# Side-chain substitutions in a nanobody directed at a YrhB domain

The surface covered by the binder is a patch of short helices, strands and loops on a YrhB domain-containing protein from Comamonadaceae. It combines aromatic side chains with polar groups and exposed backbone. The binder is a 118-residue nanobody (VHH), which approached this patch with its three CDR loops and part of its framework. All structures described here were computed, and every gain or loss is likewise an estimate rather than a measurement.

Target sequence: MTITRNEATALVQSTVNQLASAAGDVFLIQPEFTVEVANGWVFFYNSEEFVRTGEPSAALAGNGPIFVTLEGKVHALATHTSWEKQLASL

Starting nanobody: EVQLVESGGGLVQPGGSLRLSCTASGMIFGRNAMGWYRQAPGNQRELAATINDDGYPIYADSVKGRFTISRDKNTVYLQMNSLKPEDTAVYYCHLLILLSYGDNVFYWGQGTQVTVSS

Predicted starting complex, target first:
Amino acid sequence: MTITRNEATALVQSTVNQLASAAGDVFLIQPEFTVEVANGWVFFYNSEEFVRTGEPSAALAGNGPIFVTLEGKVHALATHTSWEKQLASL
Amino acid sequence: EVQLVESGGGLVQPGGSLRLSCTASGMIFGRNAMGWYRQAPGNQRELAATINDDGYPIYADSVKGRFTISRDKNTVYLQMNSLKPEDTAVYYCHLLILLSYGDNVFYWGQGTQVTVSS
Repeated sequence: MTITRNEATALVQSTVNQLASAAGDVFLIQPEFTVEVANGWVFFYNSEEFVRTGEPSAALAGNGPIFVTLEGKVHALATHTSWEKQLASL
Repeated sequence: EVQLVESGGGLVQPGGSLRLSCTASGMIFGRNAMGWYRQAPGNQRELAATINDDGYPIYADSVKGRFTISRDKNTVYLQMNSLKPEDTAVYYCHLLILLSYGDNVFYWGQGTQVTVSS
């Protein structure tokens, strides 16, 4: 029933790959920002160019974090409210 | 405003070691990562190593096992062992602050030359 962090990461990488394909880009998870919470994990991502090079113009805008529950449910979070508040209302 | 103060570069023979340091002067709020990107002449800048505020390190494959990043609050250290000529580059300290709304704030150091040559 409960998934591992590695399994959650794979779900998120699949999710961001789909987003990147729609945008004609390549996205990578920023594992240094992954947050473990009581009922899952919150993942952050950016463009591959930004992650690999740090180039400011490659940084994404509107790339809301992705919450994955211990059960493996994936929630794409909005950017208009902090992820902490969004999790509290779930 | 945050400023990054770097030190520790130099000239070293292959197989040698160097230790870089970088201190962020100013207030850092929220989750963040500090570390180094490096740029050799004629090449694109690339990540070498980064470490977040909880001590979680990320290394480029090219430096794994040879470089060790560590952090004490706003100061980050890069221990570079078993240096090779291909490690020759300017090493730029980098601070990335991840805002709760998903935006990023970035700061760059002035760069520190590391030269590995006989």

Numbering runs sequentially along each chain and follows no antibody scheme. Residues belong to the nanobody unless assigned to the target. Each variant was built from, and compared with, the current lead, initially the starting design.

1. Phenylalanine in place of Arg31 in CDR1, with tyrosine in place of Phe106 in CDR3, ranked far worse. Arg31 had rested against target Val35, and Phe106 against target Phe50 and Pro56. The variant could not be placed reliably on the target, so the contacts offered no explanation.

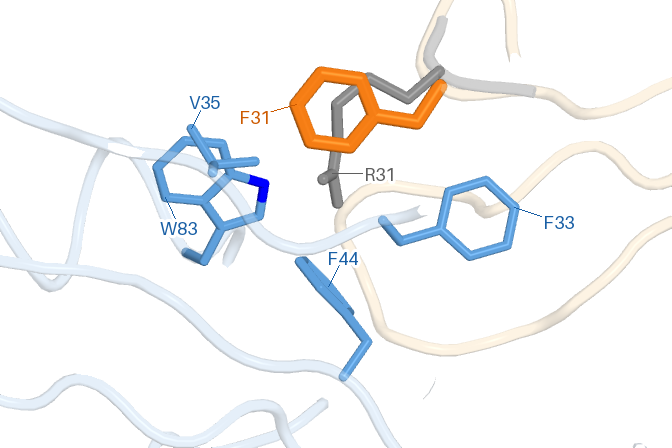
Phenylalanine in place of Arg31 near target Phe33 and Val35, with the old side chain gray, the new one orange and target residues blue, as in all close-ups. In every panel, a dashed line is a polar contact in that particular model; the discussion ignores those that don't recur across predictions.

2. With methionine in place of both Ala33 in CDR1 and Ser100 in CDR3, the modelled interaction became much weaker. Ala33 had touched target Phe33, while Ser100 lay against target Ser82 and hydrogen-bonded to target Glu84. Methionine is larger than either and has no hydroxyl, so crowding or a lost bond was possible, but no dependable complex emerged.

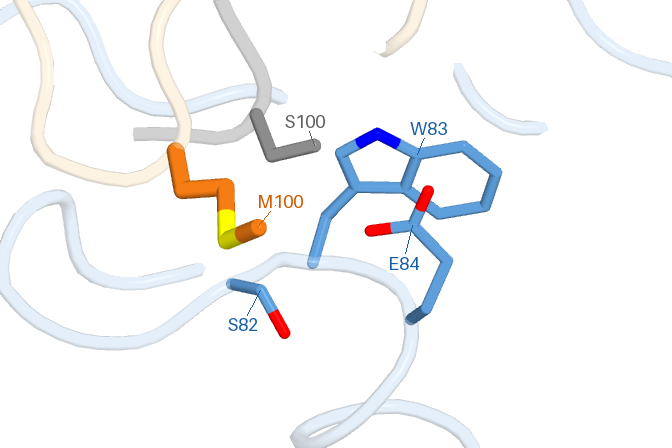
Methionine in place of Ser100, with target Ser82, Trp83 and Glu84.

3. Glutamine in place of Asn104 and isoleucine in place of Phe106, both in CDR3, had a large positive predicted effect. Asn104 had only grazed target Asn46. Glutamine, one methylene longer, hydrogen-bonded to target Gln30 and Asn46 and touched target Phe33, which Ala33 no longer did. Ile106 kept the contacts with target Phe50 and Pro56. The amide's longer reach was a plausible cause, although the substitutions were not separated. This variant became the current lead.

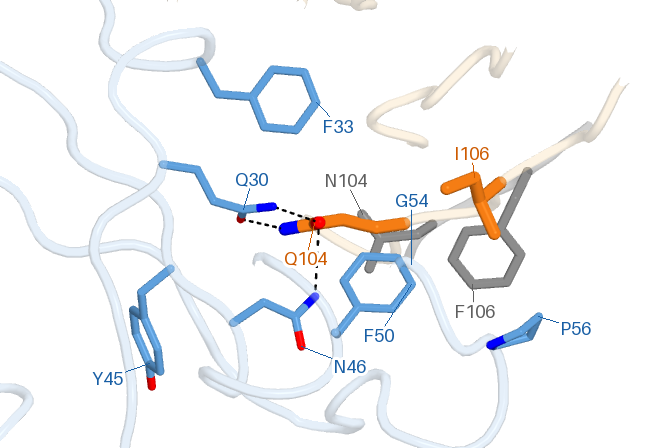
Glutamine in place of Asn104 and isoleucine in place of Phe106, with target Gln30, Asn46, Phe50 and Pro56.

4. Phenylalanine in place of Arg31 and lysine in place of Asn52 in CDR2 weakened the modelled interaction greatly. Arg31 had lain against target Phe33 and Val35, and Asn52 had hydrogen-bonded to the backbone of target Glu32. Lysine might seem to suit a nearby glutamate, but the binding geometry was too uncertain to interpret.

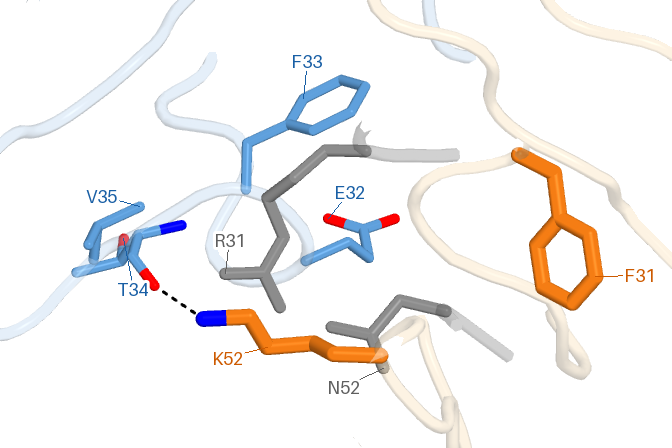
Lysine in place of Asn52 and phenylalanine in place of Arg31, beside target Glu32, Phe33 and Val35.

5. The predicted effect of tryptophan in place of Tyr56 in CDR2, with arginine in place of Gln104, was strongly negative. Tyr56 had contacted target Pro31. Arginine is longer than glutamine and cannot accept hydrogen bonds, so it may have fitted poorly between target Gln30 and Asn46. No trustworthy structure was available to check this.

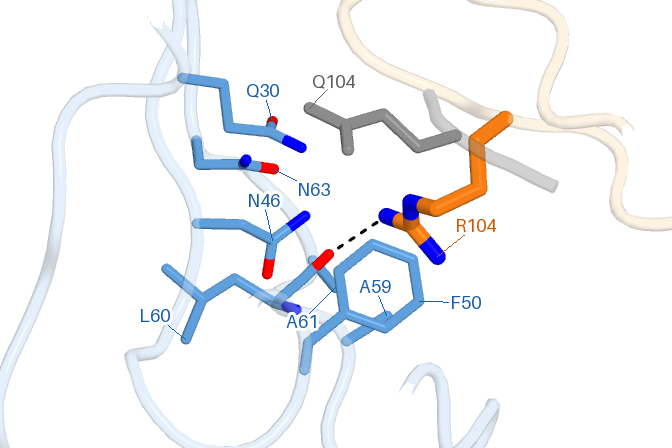
Arginine in place of Gln104, with target Gln30, Asn46 and Phe50.

6. A variant with isoleucine in place of Arg31 and aspartate in place of Gln104 ranked much worse. Aspartate shortened the side chain and brought a charge to a site where a neutral amide had bonded. The complex was again poorly defined, leaving the role of each substitution unknown.

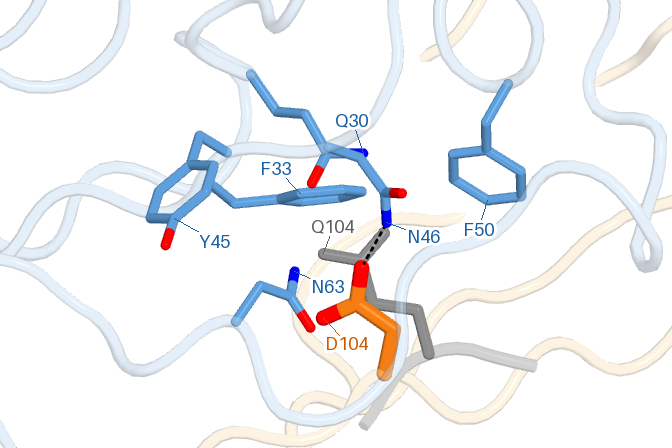
Aspartate in place of Gln104, with target Gln30, Phe33 and Asn46.

7. Arginine in place of Tyr56, glycine in place of Leu96 and histidine in place of Tyr101 made the modelled interaction far weaker. Arg56 lay against target Arg5, where the like charges probably repelled. In CDR3, Leu96 had nestled against target Phe33 and Phe50, whereas glycine scarcely reached the former. Tyr101 had covered target Thr79 to Ser82; histidine touched target Thr81 and bonded to the backbone of target Thr79. Gln104 also lost its bond to target Asn46.

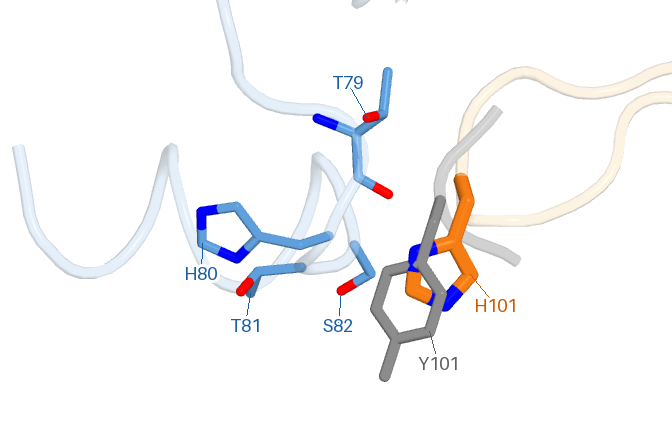
Histidine in place of Tyr101, with target Thr79, His80, Thr81 and Ser82.

8. Lysine in place of Arg31, arginine in place of Tyr56 and leucine in place of Ile106 together ranked far worse. Lys31 kept target Val35 but lost target Phe33, and Leu106 exchanged target Pro56 for target Gly54. Arg56 again approached target Arg5, suggesting that a positive charge was poorly suited there.

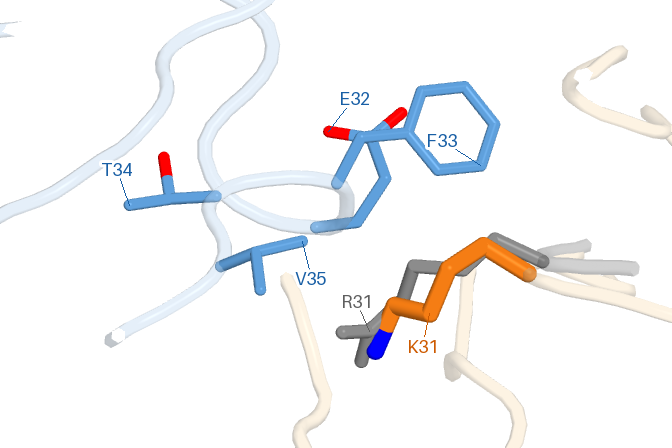
Lysine in place of Arg31, with target Glu32, Phe33 and Val35.

9. The modelled interaction was weaker with serine in place of Asn52, proline in place of Leu96 and glutamine in place of Tyr101. Serine still touched target Glu32 but made no bond to its backbone. Proline retained target Phe33 without reaching target Phe50, and Gln101 found no stable partner. Each new residue thus gave up a contact, which probably outweighed a new one between Gln104 and target Phe50.

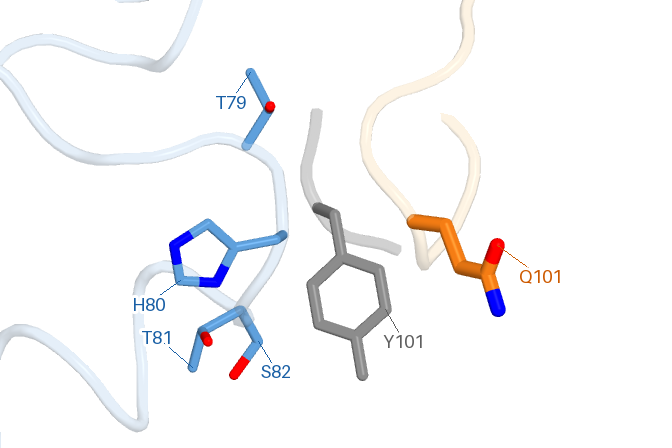
Glutamine in place of Tyr101, beside target Thr79 to Ser82.

10. Asparagine in place of Asp54, tyrosine in place of Leu99 and threonine in place of Tyr101 ranked better. Position 54 in CDR2 made no lasting contact before or after, and Tyr99 in CDR3 merely brushed target Phe44. Thr101 touched only target Thr79 and Thr81. Elsewhere, Ala33, Ser100 and Gln104 gained packing against target Phe33, Ser82 and Asn46, respectively, while Arg31 lost its packing. The compact threonine may have let CDR3 settle differently, but its contribution was not isolated. All three substitutions entered the current lead.

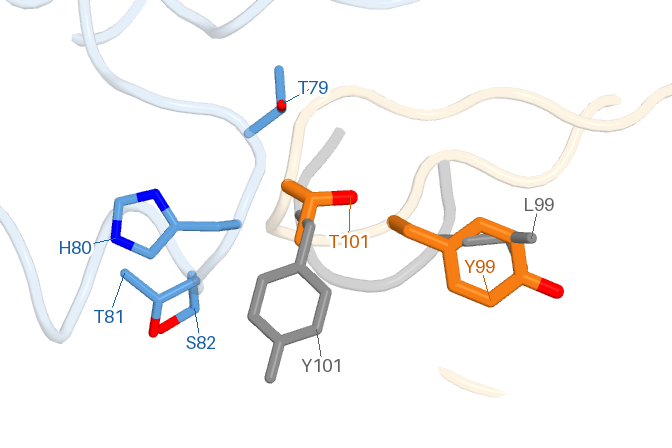
Threonine in place of Tyr101 and tyrosine in place of Leu99, with target Thr79 to Ser82.

11. Tryptophan in place of Gly102 and histidine in place of Gln104 had a large negative predicted effect. Gly102 in CDR3 had skimmed target Phe44, Asn63 and Pro65, perhaps leaving little room for an indole ring. Gln104 had by now been bonding to the backbone of target Tyr45 as well as to target Gln30 and Asn46. The variant gave no reliable arrangement of the two chains.

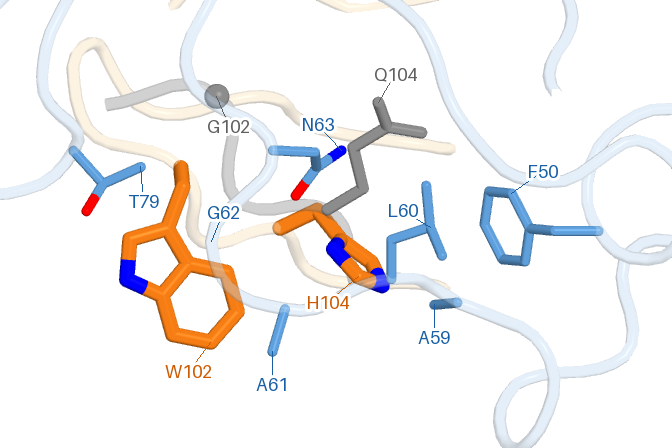
Tryptophan in place of Gly102 and histidine in place of Gln104, with target Phe50, Asn63 and Thr79.

12. Alanine in place of Gln104, with phenylalanine in place of Ile106, ranked far worse. Alanine made no persistent contact, so the hydrogen bonds at position 104 disappeared. Phe106 kept target Phe50 and Pro56 and added target Ala59, and framework Gln44 gained a bond to target Arg52. These additions apparently could not replace the polar network.

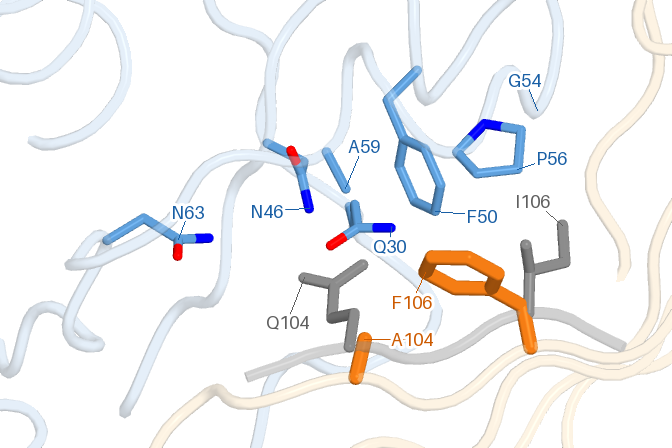
Phenylalanine in place of Ile106 and alanine in place of Gln104, with target Gln30, Asn46, Phe50 and Pro56.

13. Proline in place of Ala33 and valine in place of Ile106 left the modelled interaction much weaker. Both new residues kept their predecessors' partners, so local contacts did not explain the result. Farther away, framework Arg45 lost a bond to the backbone of target Thr53, and Asn52 and Tyr56 lost packing against target Glu32 and Pro31. The nanobody may have shifted.

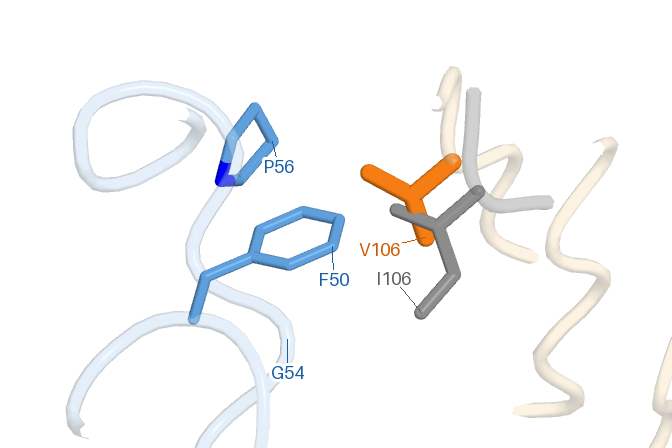
Valine in place of Ile106, with target Phe50, Gly54 and Pro56.

14. With asparagine in place of Leu96 and tyrosine in place of Thr101, the predicted effect was strongly negative. Polar Asn96 touched target Phe33 but not target Phe50. Tyr101 lay along target His80 to Ser82 and missed target Thr79. Gln104 lost its bonds to target Tyr45 and Asn46, suggesting that the disturbance had spread along CDR3.

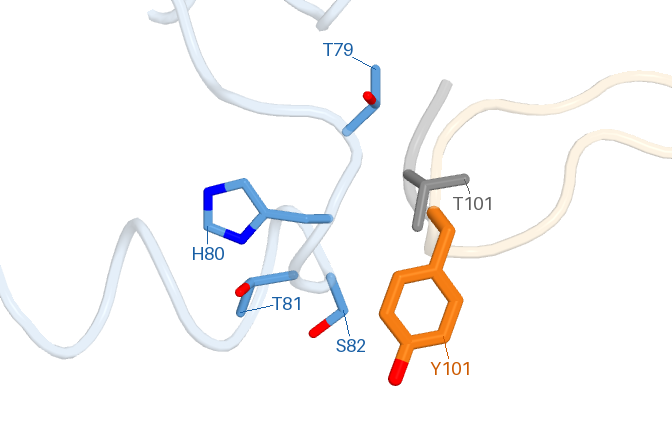
Tyrosine in place of Thr101, beside target Thr79 to Ser82.

15. Glycine in place of Ser100 and alanine in place of Asp103 strengthened the modelled interaction. Glycine gave up serine's contact with target Ser82 and its bond to target Glu84, but kept a backbone-to-backbone bond with target Trp83. Position 103 in CDR3 had no regular partner in either form, and Asn52 and Tyr56 lost some packing. The contacts did not account for the gain, though an easier loop conformation or the removal of a charge might have contributed. This variant became the current lead.

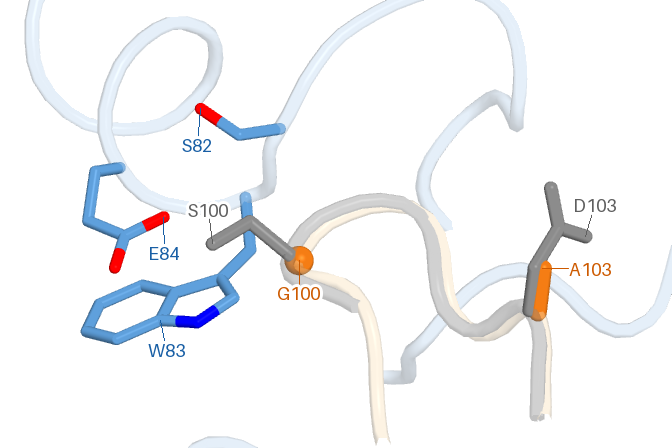
Glycine in place of Ser100 and alanine in place of Asp103, with target Ser82, Trp83 and Glu84.

16. Histidine in place of Ile58 in CDR2 and leucine in place of Ile106 ranked worse. Ile58 had leaned on target Glu32, whereas histidine made no sustained contact. Leu106 kept target Phe50 and Gly54 but, as in variant 8, missed target Pro56. The position of the side-chain branch may therefore have mattered.

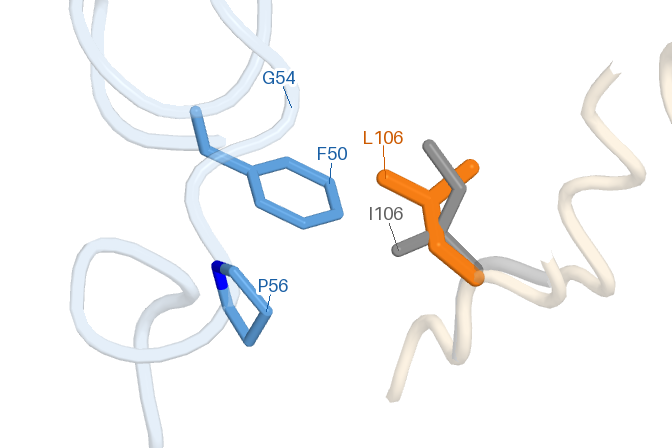
Leucine in place of Ile106, with target Phe50, Gly54 and Pro56.

17. Serine in place of Gly100 and asparagine in place of Gln104 made the modelled interaction far weaker. Serine regained target Ser82 and kept the backbone bond to target Trp83. Asn104 bonded to target Gln30 and Asn46 and touched target Phe50, but lost the backbone bond to target Tyr45 and the packing on target Asn46. The shorter amide apparently could not complete the network, although serine may have shared in the loss.

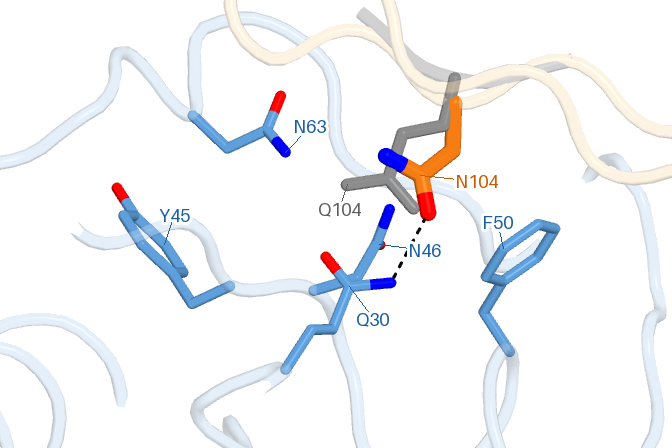
Asparagine in place of Gln104, with target Gln30, Tyr45 and Asn46.

Variant 15 was the best overall. It ranked far better than the starting design and had a confidently predicted interface. It carried Asn54, Tyr99, Gly100, Thr101, Ala103, Gln104 and Ile106.

Final nanobody: EVQLVESGGGLVQPGGSLRLSCTASGMIFGRNAMGWYRQAPGNQRELAATINDNGYPIYADSVKGRFTISRDKNTVYLQMNSLKPEDTAVYYCHLLILYGTGAQVIYWGQGTQVTVSS

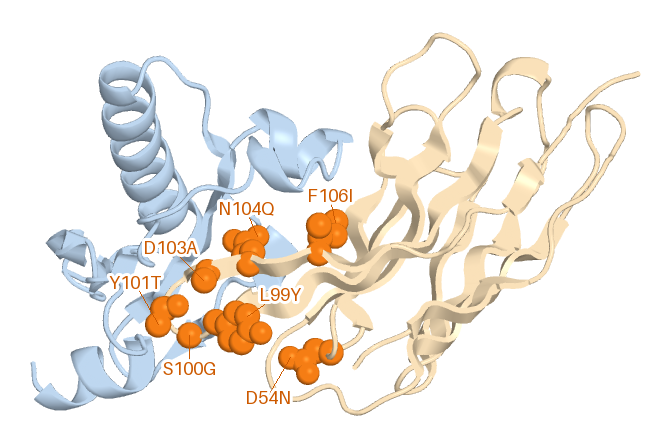
The final complex, with the target pale blue, the binder pale orange and side chains that differ from the start as orange spheres.

Because substitutions always came in groups, preferences at single positions remain inferences. In CDR3, the predictions favored glutamine at 104, a neutral amide long enough to join target Gln30, Tyr45 and Asn46. They favored aliphatic side chains against the target's aromatic rings: Leu96 and Leu98 on target Phe33 and its neighbours Phe50 and Phe44, and Ile106 across target Phe50 and Pro56. Small residues suited the intervening turn, where Gly100 and Gly102 bonded through their backbones to target Trp83 and Asn63, and Thr101 met target Thr79 and Thr81.

Outside CDR3, the favored design kept Arg31 and the small Ala33 on target Phe33, with the amide of Asn52 and the bulk of Tyr56 and Ile58 around target Glu32. Framework Tyr37, Gln44, Arg45, Leu47 and Trp108 held target Val51 to Gly54, partly through backbone hydrogen bonds. The predictions disfavored variants that put arginine at 56 near target Arg5, shortened Leu96 or made it polar, placed bulky residues at 100 or 102, or replaced Gln104 or Ile106.